Engineer: The target is a CheW-like domain-containing protein from Nostocales: MLPSLDSLLKTANTQSLFDIPLEDNRRRLLSFPIGKYGNSVIALEQITEILRVNLDEILGVPEIPSSVLGAYNWRGEMLWLIDLEQMIGGASLYEQVPLSKQPIAIVIQLDNYCFAIVVKSVNEVELHDTTQIIPAKPGSFSTQLLPFITGYLPNGSTVFNPKAVVQFYV

The starting binder is a nanobody, numbered sequentially along its chain: QLQLVESGGGLVQAGGSLRLSCTASGSTIRMGWFRQGPGKEREFVASISVIFGTTYYADSVKGRFTISRDNAKNTLYLQMNSLKSEDTAVYYCAASTYMGSPGTYDHWGKGTRVTVSS

Predicted complex (target, then binder):
């Protein structure tokens, strides 16, 4: 029923996932792991594109934050790639992924900002009733993760807030 | 530890101009200028985002002050035009780092004095 990673990458780049009828209050959320922080989800409607990253094609930029991998050529423009796990205090992607592997960039356009959060992998697209999102309270999640989530699902997955990334870097 | 070193302060007549500089010894996510006038609390002046280049200004300086940054030199600038006596203050360079608390400035320079005379 829900697409595979390869199907997701092709579908998310074309709009076909967005044409699938929604039932009730359910929304399509992309699931991805964040190292020791468990799984997180982001609504497909917040995603502009999903692509595999060639690590050796990331352009280094001097004096940028260590949580920013660098700039990446995307549709003829330079796109900032943000190491999501490192941003929240975890290990660097470069320490975890050999250059022969392709992590996943989730491209987001928001408030005239365009950037990508980069993760080691993505799981699958899940259907969730977003009215069941539980607000996160201090102490329930790490202090580094908490600013970047709106809450969590009954299954324990956190709900990622891309606007918090803009707020962090702007 | 990140170090911020300001320069460029001095004495200037009202209506004049002055440019402040601040060199950072390491990476930042945001840099800004604050100031503290005689007998006043420290107040925000201007800020700039490192990767997005977005700027913010206090209302009291909009249109007169311009913040900018040279990425290669890791240097922050504040161009101050049409200076008023009310701009007399010690100006502090401040930065947020990747490891600091979100929305805060966790590193500060020692400041540079600006005196605007009539």
């Amino acid at each position: 029923m829900l697409p595979s990673l390869d199907s997701l990458l092709k579908t998310a780049n074309t709009q076909s996932l967005f044409d699938i009828p929604l039932e009730d209050n359910r929304r399509r959320l992309l699931s991805f792991p964040i190292g020791k922080y468990g799984n997180s989800v982001i609504a497909l409607e917040q995603i502009t594109e999903i692509l595999r990253v060639n690590l050796d094609e990331i352009l280094g930029v001097p004096e940028i934050p260590s949580s920013v991998l660098g700039a990446y050529n995307w549709r003829g423009e330079m796109l900032w790639l943000i190491d999501l796990e490192q941003m929240i205090g975890g290990a660097s992607l470069y320490e975890q992924v050999p250059l022969s592997k392709q992590p996943i960039a989730i491209v987001i356009q928001l408030d005239n900002y365009c950037f990508a959060i980069v993760v080691k992998s993505v799981n699958e697209v899940e259907l969730h009733d977003t009215t069941q999102i539980i607000p996160a309270k201090p102490g329930s999640f790490s202090t580094q993760l908490l600013p970047f989530i709106t809450g969590y699902l009954p299954n324990g997955s956190t709900v990622f807030n891309p606007k918090a990334v803009v707020q962090f870097y702007v | 530890q990140l170090q911020l070193v300001e320069s460029g302060g001095g004495l200037v007549q009202a209506g004049g101009s002055l440019r402040l500089s601040c060199t950072a010894s390491g990476s930042t996510i945001r840099m800004g200028w604050f100031r503290q006038g005689p007998g006043k609390e420290r107040e925000f002046v201007a800020s700039i985002s490192v990767i997005f280049g977005t700027t913010y200004y206090a209302d009291s300086v909009k249109g007169r002050f311009t913040i900018s940054r040279d990425n290669a030199k890791n240097t922050l600038y504040l161009q101050m035009n049409s200076l008023k006596s009310e701009d007399t203050a010690v100006y502090y360079c401040a930065a947020s780092t990747y490891m600091g608390s979100p929305g805060t400035y966790d590193h500060w320079g020692k400041g540079t004095r600006v005196t605007v005379s009539s």

Analyst: All structures and binding outcomes here are computed predictions, not assay measurements.

Engineer: What happens to binding if we go with G26A+T28V?

Analyst: Predicted binding gets much weaker, so the start remains the parent. Binder position 26 stops grazing target E63, while 28 still skims target P65. Binder N74 loses its hydrogen bond to E63, though binder I51 and M99 gain packing. These small shifts don't readily explain the large drop.

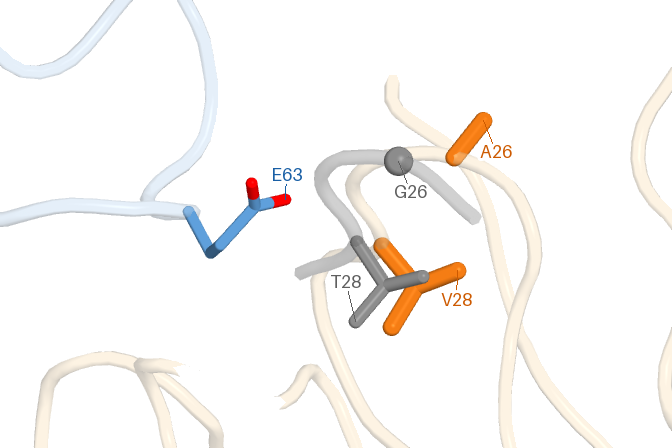
G26A+T28V near target E63, with old side chains gray, new ones orange and target residues blue. The close-ups each come from a single predicted structure, whose polar contacts are dashed; some don't hold up in repeat predictions, and the text doesn't count them.

Engineer: Does F52L+Y98Q improve binding?

Analyst: No, it makes predicted binding worse. Leucine loses phenylalanine's contacts with target W80 and Y169. Glutamine trades tyrosine's packing against target S67, Q86 and M87 for hydrogen bonds to S66, S67 and Q144. Binder R30 and I51 also lose hydrogen bonds. Either swap could be responsible.

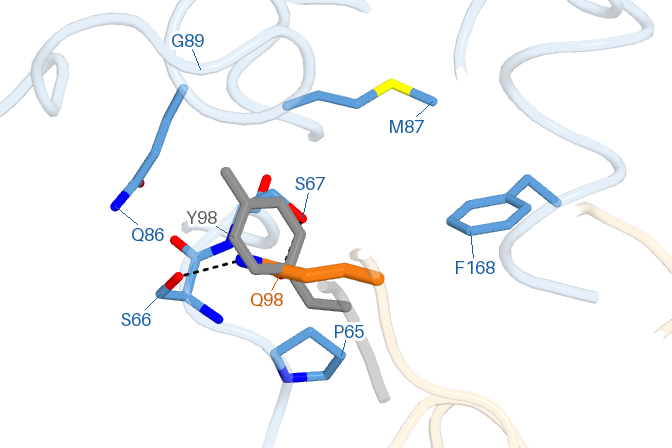
Y98Q beside target S66, S67, Q86 and M87.

Engineer: Tell me whether binding rises after S49M+Y98S.

Analyst: No, it is predicted to fall sharply, with no reliable placement on the target. The parent's S49 rests against target V170, where methionine may be too bulky, and serine at binder position 98 removes a packing ring.

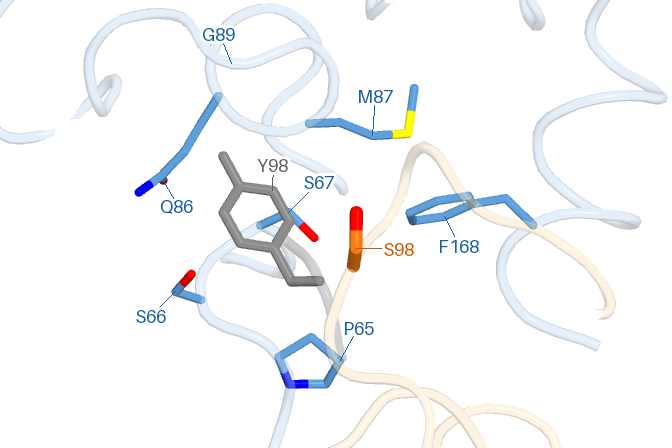
Y98S laid onto the parent's pose, near target S67, Q86 and M87.

Engineer: Is the P102R design worth pursuing?

Analyst: Not for binding, which is predicted to be about unchanged. Proline lies against target P147 and F168, whereas arginine only brushes Q167. The proline's packing therefore seems dispensable.

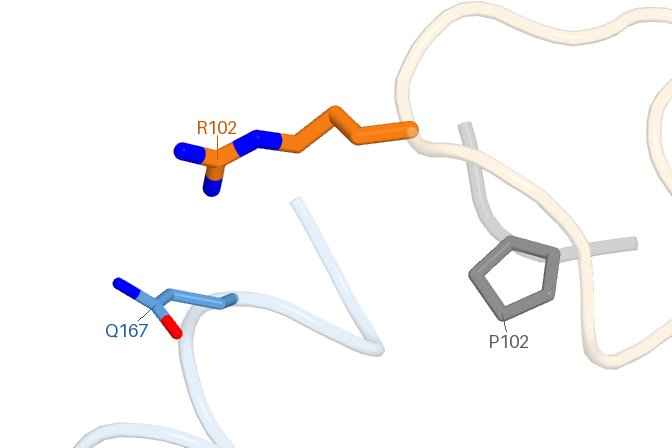
P102R near target Q167, with the parent laid onto the new pose.

Engineer: What happens with S49N+Y98K?

Analyst: Modelled binding gets much weaker, and the pose is uncertain. Asparagine may crowd target V170, while lysine brings a charge where tyrosine meets the nonpolar target M87. Their effects can't be separated.

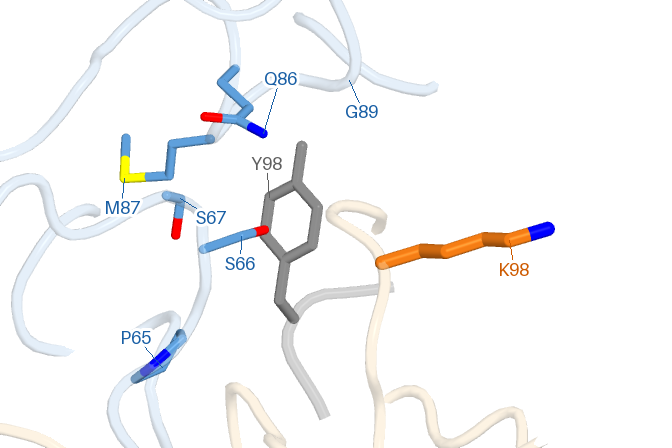
Y98K near target S67, Q86 and M87.

Engineer: Does S49E alone improve binding?

Analyst: No, predicted binding is far worse, with no dependable pose. Serine's partner, target V170, is hydrophobic and ends the chain shown. A longer, negatively charged side chain probably fits poorly there.

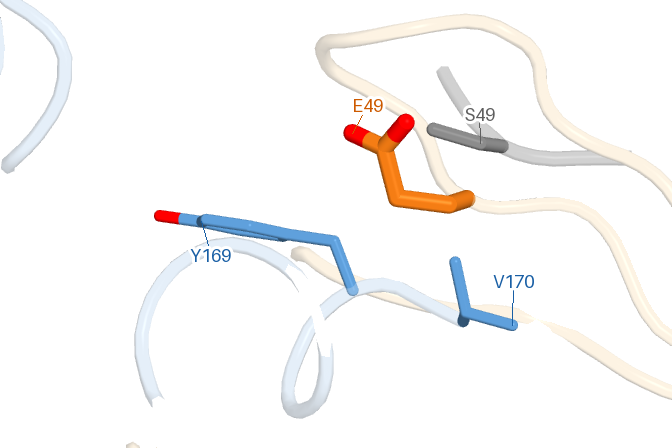
S49E beside target Y169 and V170.

Engineer: Does binding rise after R30I+I51M?

Analyst: No, computed binding falls steeply, and the new contacts are unclear. The parent's R30 donates hydrogen bonds to the backbone of target Q167, F168 and V170, which an isoleucine side chain cannot do. Binder I51 nestles among target I64, V68, W80 and Y169, where flexible methionine may fit less well. Either could matter.

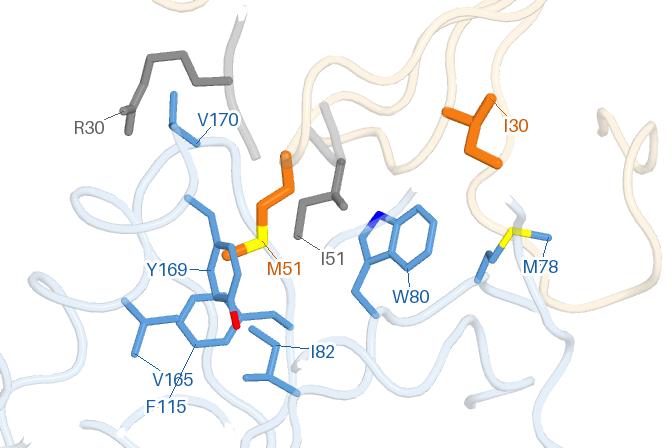
R30I+I51M with target W80, F115, Y169 and V170.

Engineer: Is Y98H worth pursuing?

Analyst: Yes, it is predicted to bind better and becomes the parent. Tyrosine touches target S67, Q86 and M87 and hydrogen-bonds to the Q86 backbone. Histidine rests on M87 and bonds to its backbone instead, while binder I51 gains contact with target P65. The smaller polar ring may let the binder settle more comfortably.

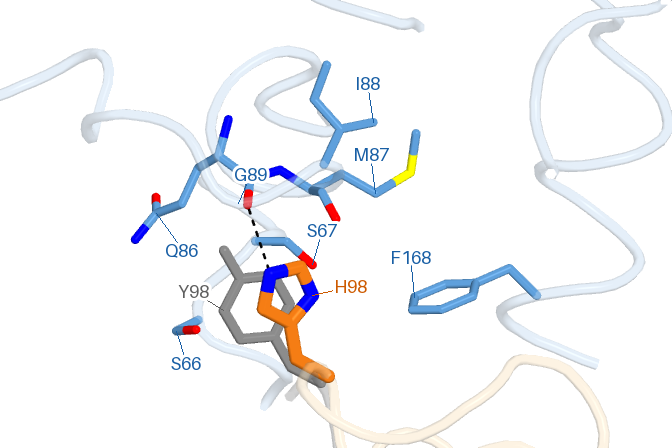
Y98H beside target S67, Q86 and M87.

Engineer: What happens if we add F52I?

Analyst: Predicted binding gets much weaker. Isoleucine keeps target Y113, F115 and V170 but, like leucine earlier, misses W80 and Y169. Binder R30 and S49 each lose a hydrogen bond to the target backbone too. Spanning this aromatic patch seems to take a broad ring, beyond mere hydrophobicity.

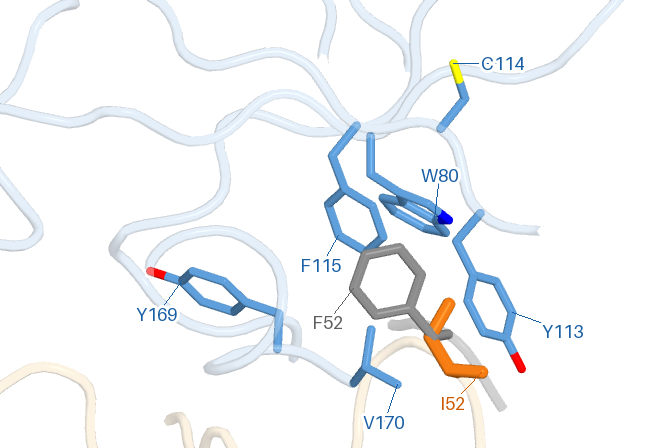
F52I among target W80, Y113, F115 and Y169.

Engineer: Does I51V+F52Y improve binding?

Analyst: No, it makes modelled binding worse. The shorter valine loses target I64 and V68, along with the hydrogen bond from its own backbone to target W80. Tyrosine keeps the ring's partners except target F115. Binder T54 also loses its hydrogen bond to target Y113, and packing around target V170 thins.

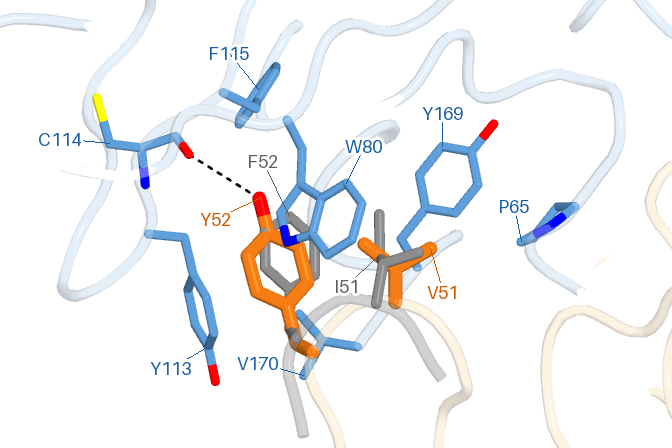
I51V+F52Y with target P65, W80, Y113 and Y169.

Engineer: Tell me whether binding rises after F52Y+Y56F.

Analyst: No, it is predicted to stay about flat, so the parent stands. Tyrosine again loses target F115 but adds a hydrogen bond to the target C114 backbone. Binder position 56 still touches target V170 without its hydroxyl. This suggests I51V is the costlier swap in the previous design, though no design isolates it.

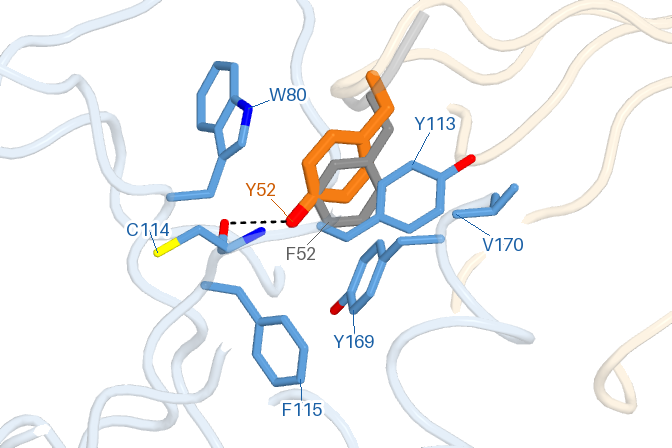
F52Y beside target W80, Y113, C114 and F115.

Engineer: Is S27F+T28F worth pursuing?

Analyst: No, it is expected to bind far worse, and its placement is unreliable. The parent's S27 hydrogen-bonds to the target I64 backbone, and its T28 grazes target P65. Two phenylalanines remove both hydroxyls and may overcrowd this target loop.

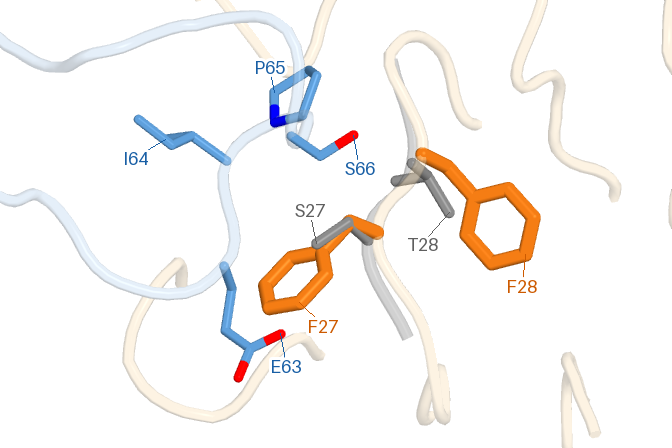
S27F+T28F laid onto the parent's pose, near target E63, I64 and P65.

Engineer: What happens to binding with T54I?

Analyst: It weakens greatly in the prediction, leaving no trustworthy pose. Threonine both hydrogen-bonds to target Y113 and touches V170. Isoleucine is larger and lacks the hydroxyl, so it probably can't fill both roles.

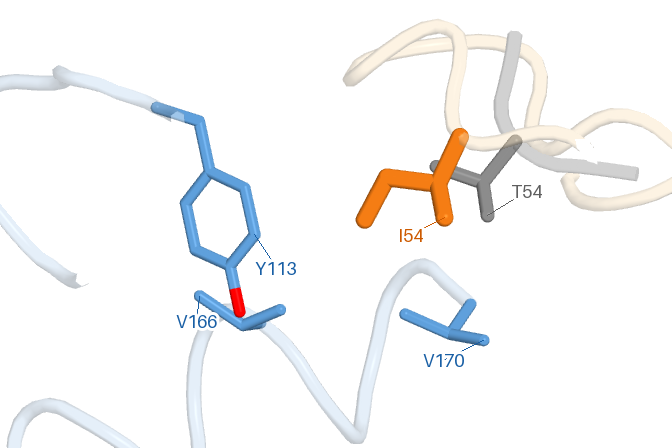
T54I near target Y113, V166 and V170.

Engineer: Does S27N+F52I improve binding?

Analyst: No, predicted binding is far worse, with the pose unresolved. Asparagine may disturb serine's bond to target I64, but removing the ring beside target W80 is already very costly alone, so this says little about S27N.

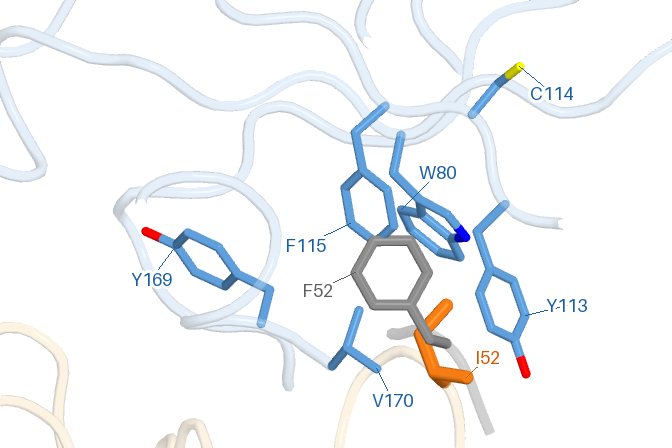
F52I with target W80, Y113, F115 and Y169.

Engineer: Does binding rise after M99Q+P102M?

Analyst: Yes, predicted binding rises, and both swaps join Y98H in the parent. Binder position 99 has no lasting target contact before or after. Methionine at 102 keeps proline's partners, target P147 and F168, and also reaches F148. That wider hydrophobic contact is a plausible reason, although M99Q may contribute.

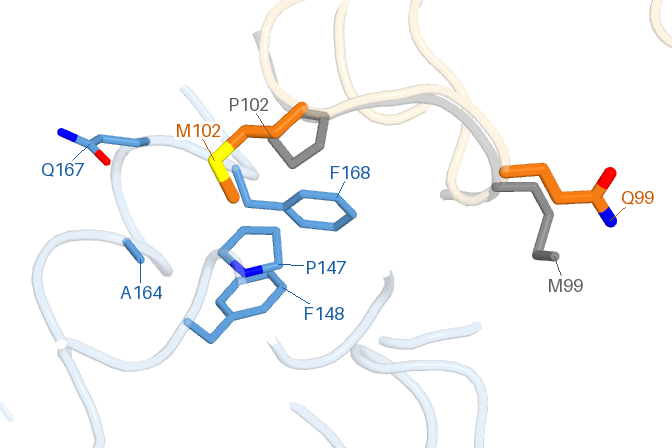
M99Q+P102M with target P147, F148 and F168.

Engineer: Is T54I worth pursuing on this parent?

Analyst: No, it is again predicted to bind far worse. This time the contacts are readable: isoleucine touches target Y113 and V170, but the hydrogen bond to Y113 is gone. Nonpolar contact apparently can't replace it.

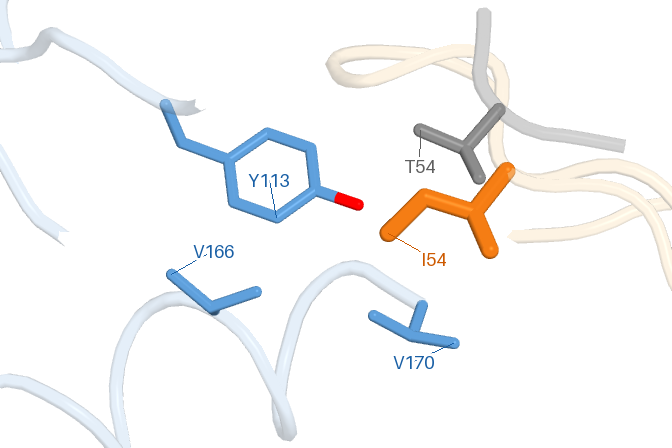
T54I beside target Y113, V166 and V170.

Engineer: What happens if we go with S49F?

Analyst: Predicted binding gets much weaker, with no convincing pose. In this parent, S49 hydrogen-bonds to the target Y169 backbone. Phenylalanine drops the hydroxyl and adds bulk. Every design enlarging this position fares badly, which suggests space is tight.

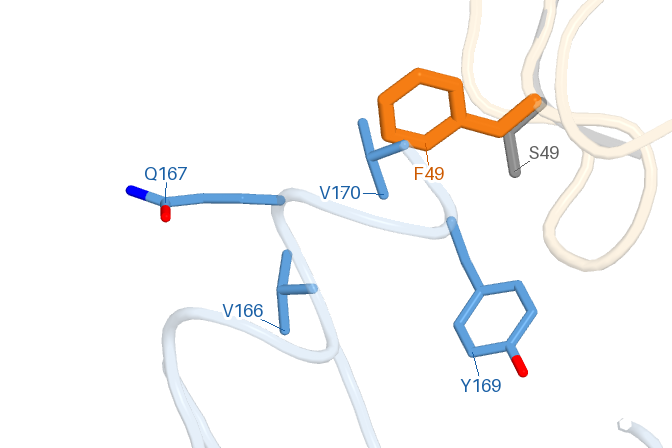
S49F laid onto the parent's pose, near target Y169 and V170.

Engineer: Which design is best overall?

Analyst: Y98H+M99Q+P102M, predicted to bind far better than the start, with a confidently modelled interface: QLQLVESGGGLVQAGGSLRLSCTASGSTIRMGWFRQGPGKEREFVASISVIFGTTYYADSVKGRFTISRDNAKNTLYLQMNSLKSEDTAVYYCAASTHQGSMGTYDHWGKGTRVTVSS

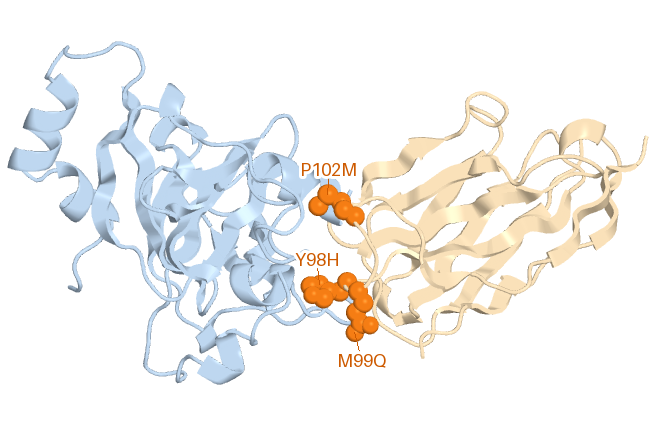
The final complex, with the target pale blue, the binder pale orange and the Y98H+M99Q+P102M side chains as orange spheres.

Engineer: So what does this target want from a binder?

Analyst: The predictions favor hydrophobic cover for target W80, Y113, F115 and Y169, supplied by binder I51 and an aromatic ring at 52. Binder I29 adds packing against target P65, F168 and Y169, and a ring at binder position 56 meets target V170.

Around that core, they favor keeping the hydrogen bonds: binder R30 and a small S49 to the target's C-terminal backbone, binder T54 to target Y113, and binder S27 and N74 to target I64 and E63, respectively. The evidence is firmest for S49 and T54, which are swapped singly.

They also favor binder H98 beside target S67 and M87, and binder M102, accompanied by Q99, against target P147, F148 and F168. On the binder, they argue against larger or acidic side chains at 49, aliphatic ones at 52, isoleucine at 54, and paired hydrophobic swaps within positions 26 to 28.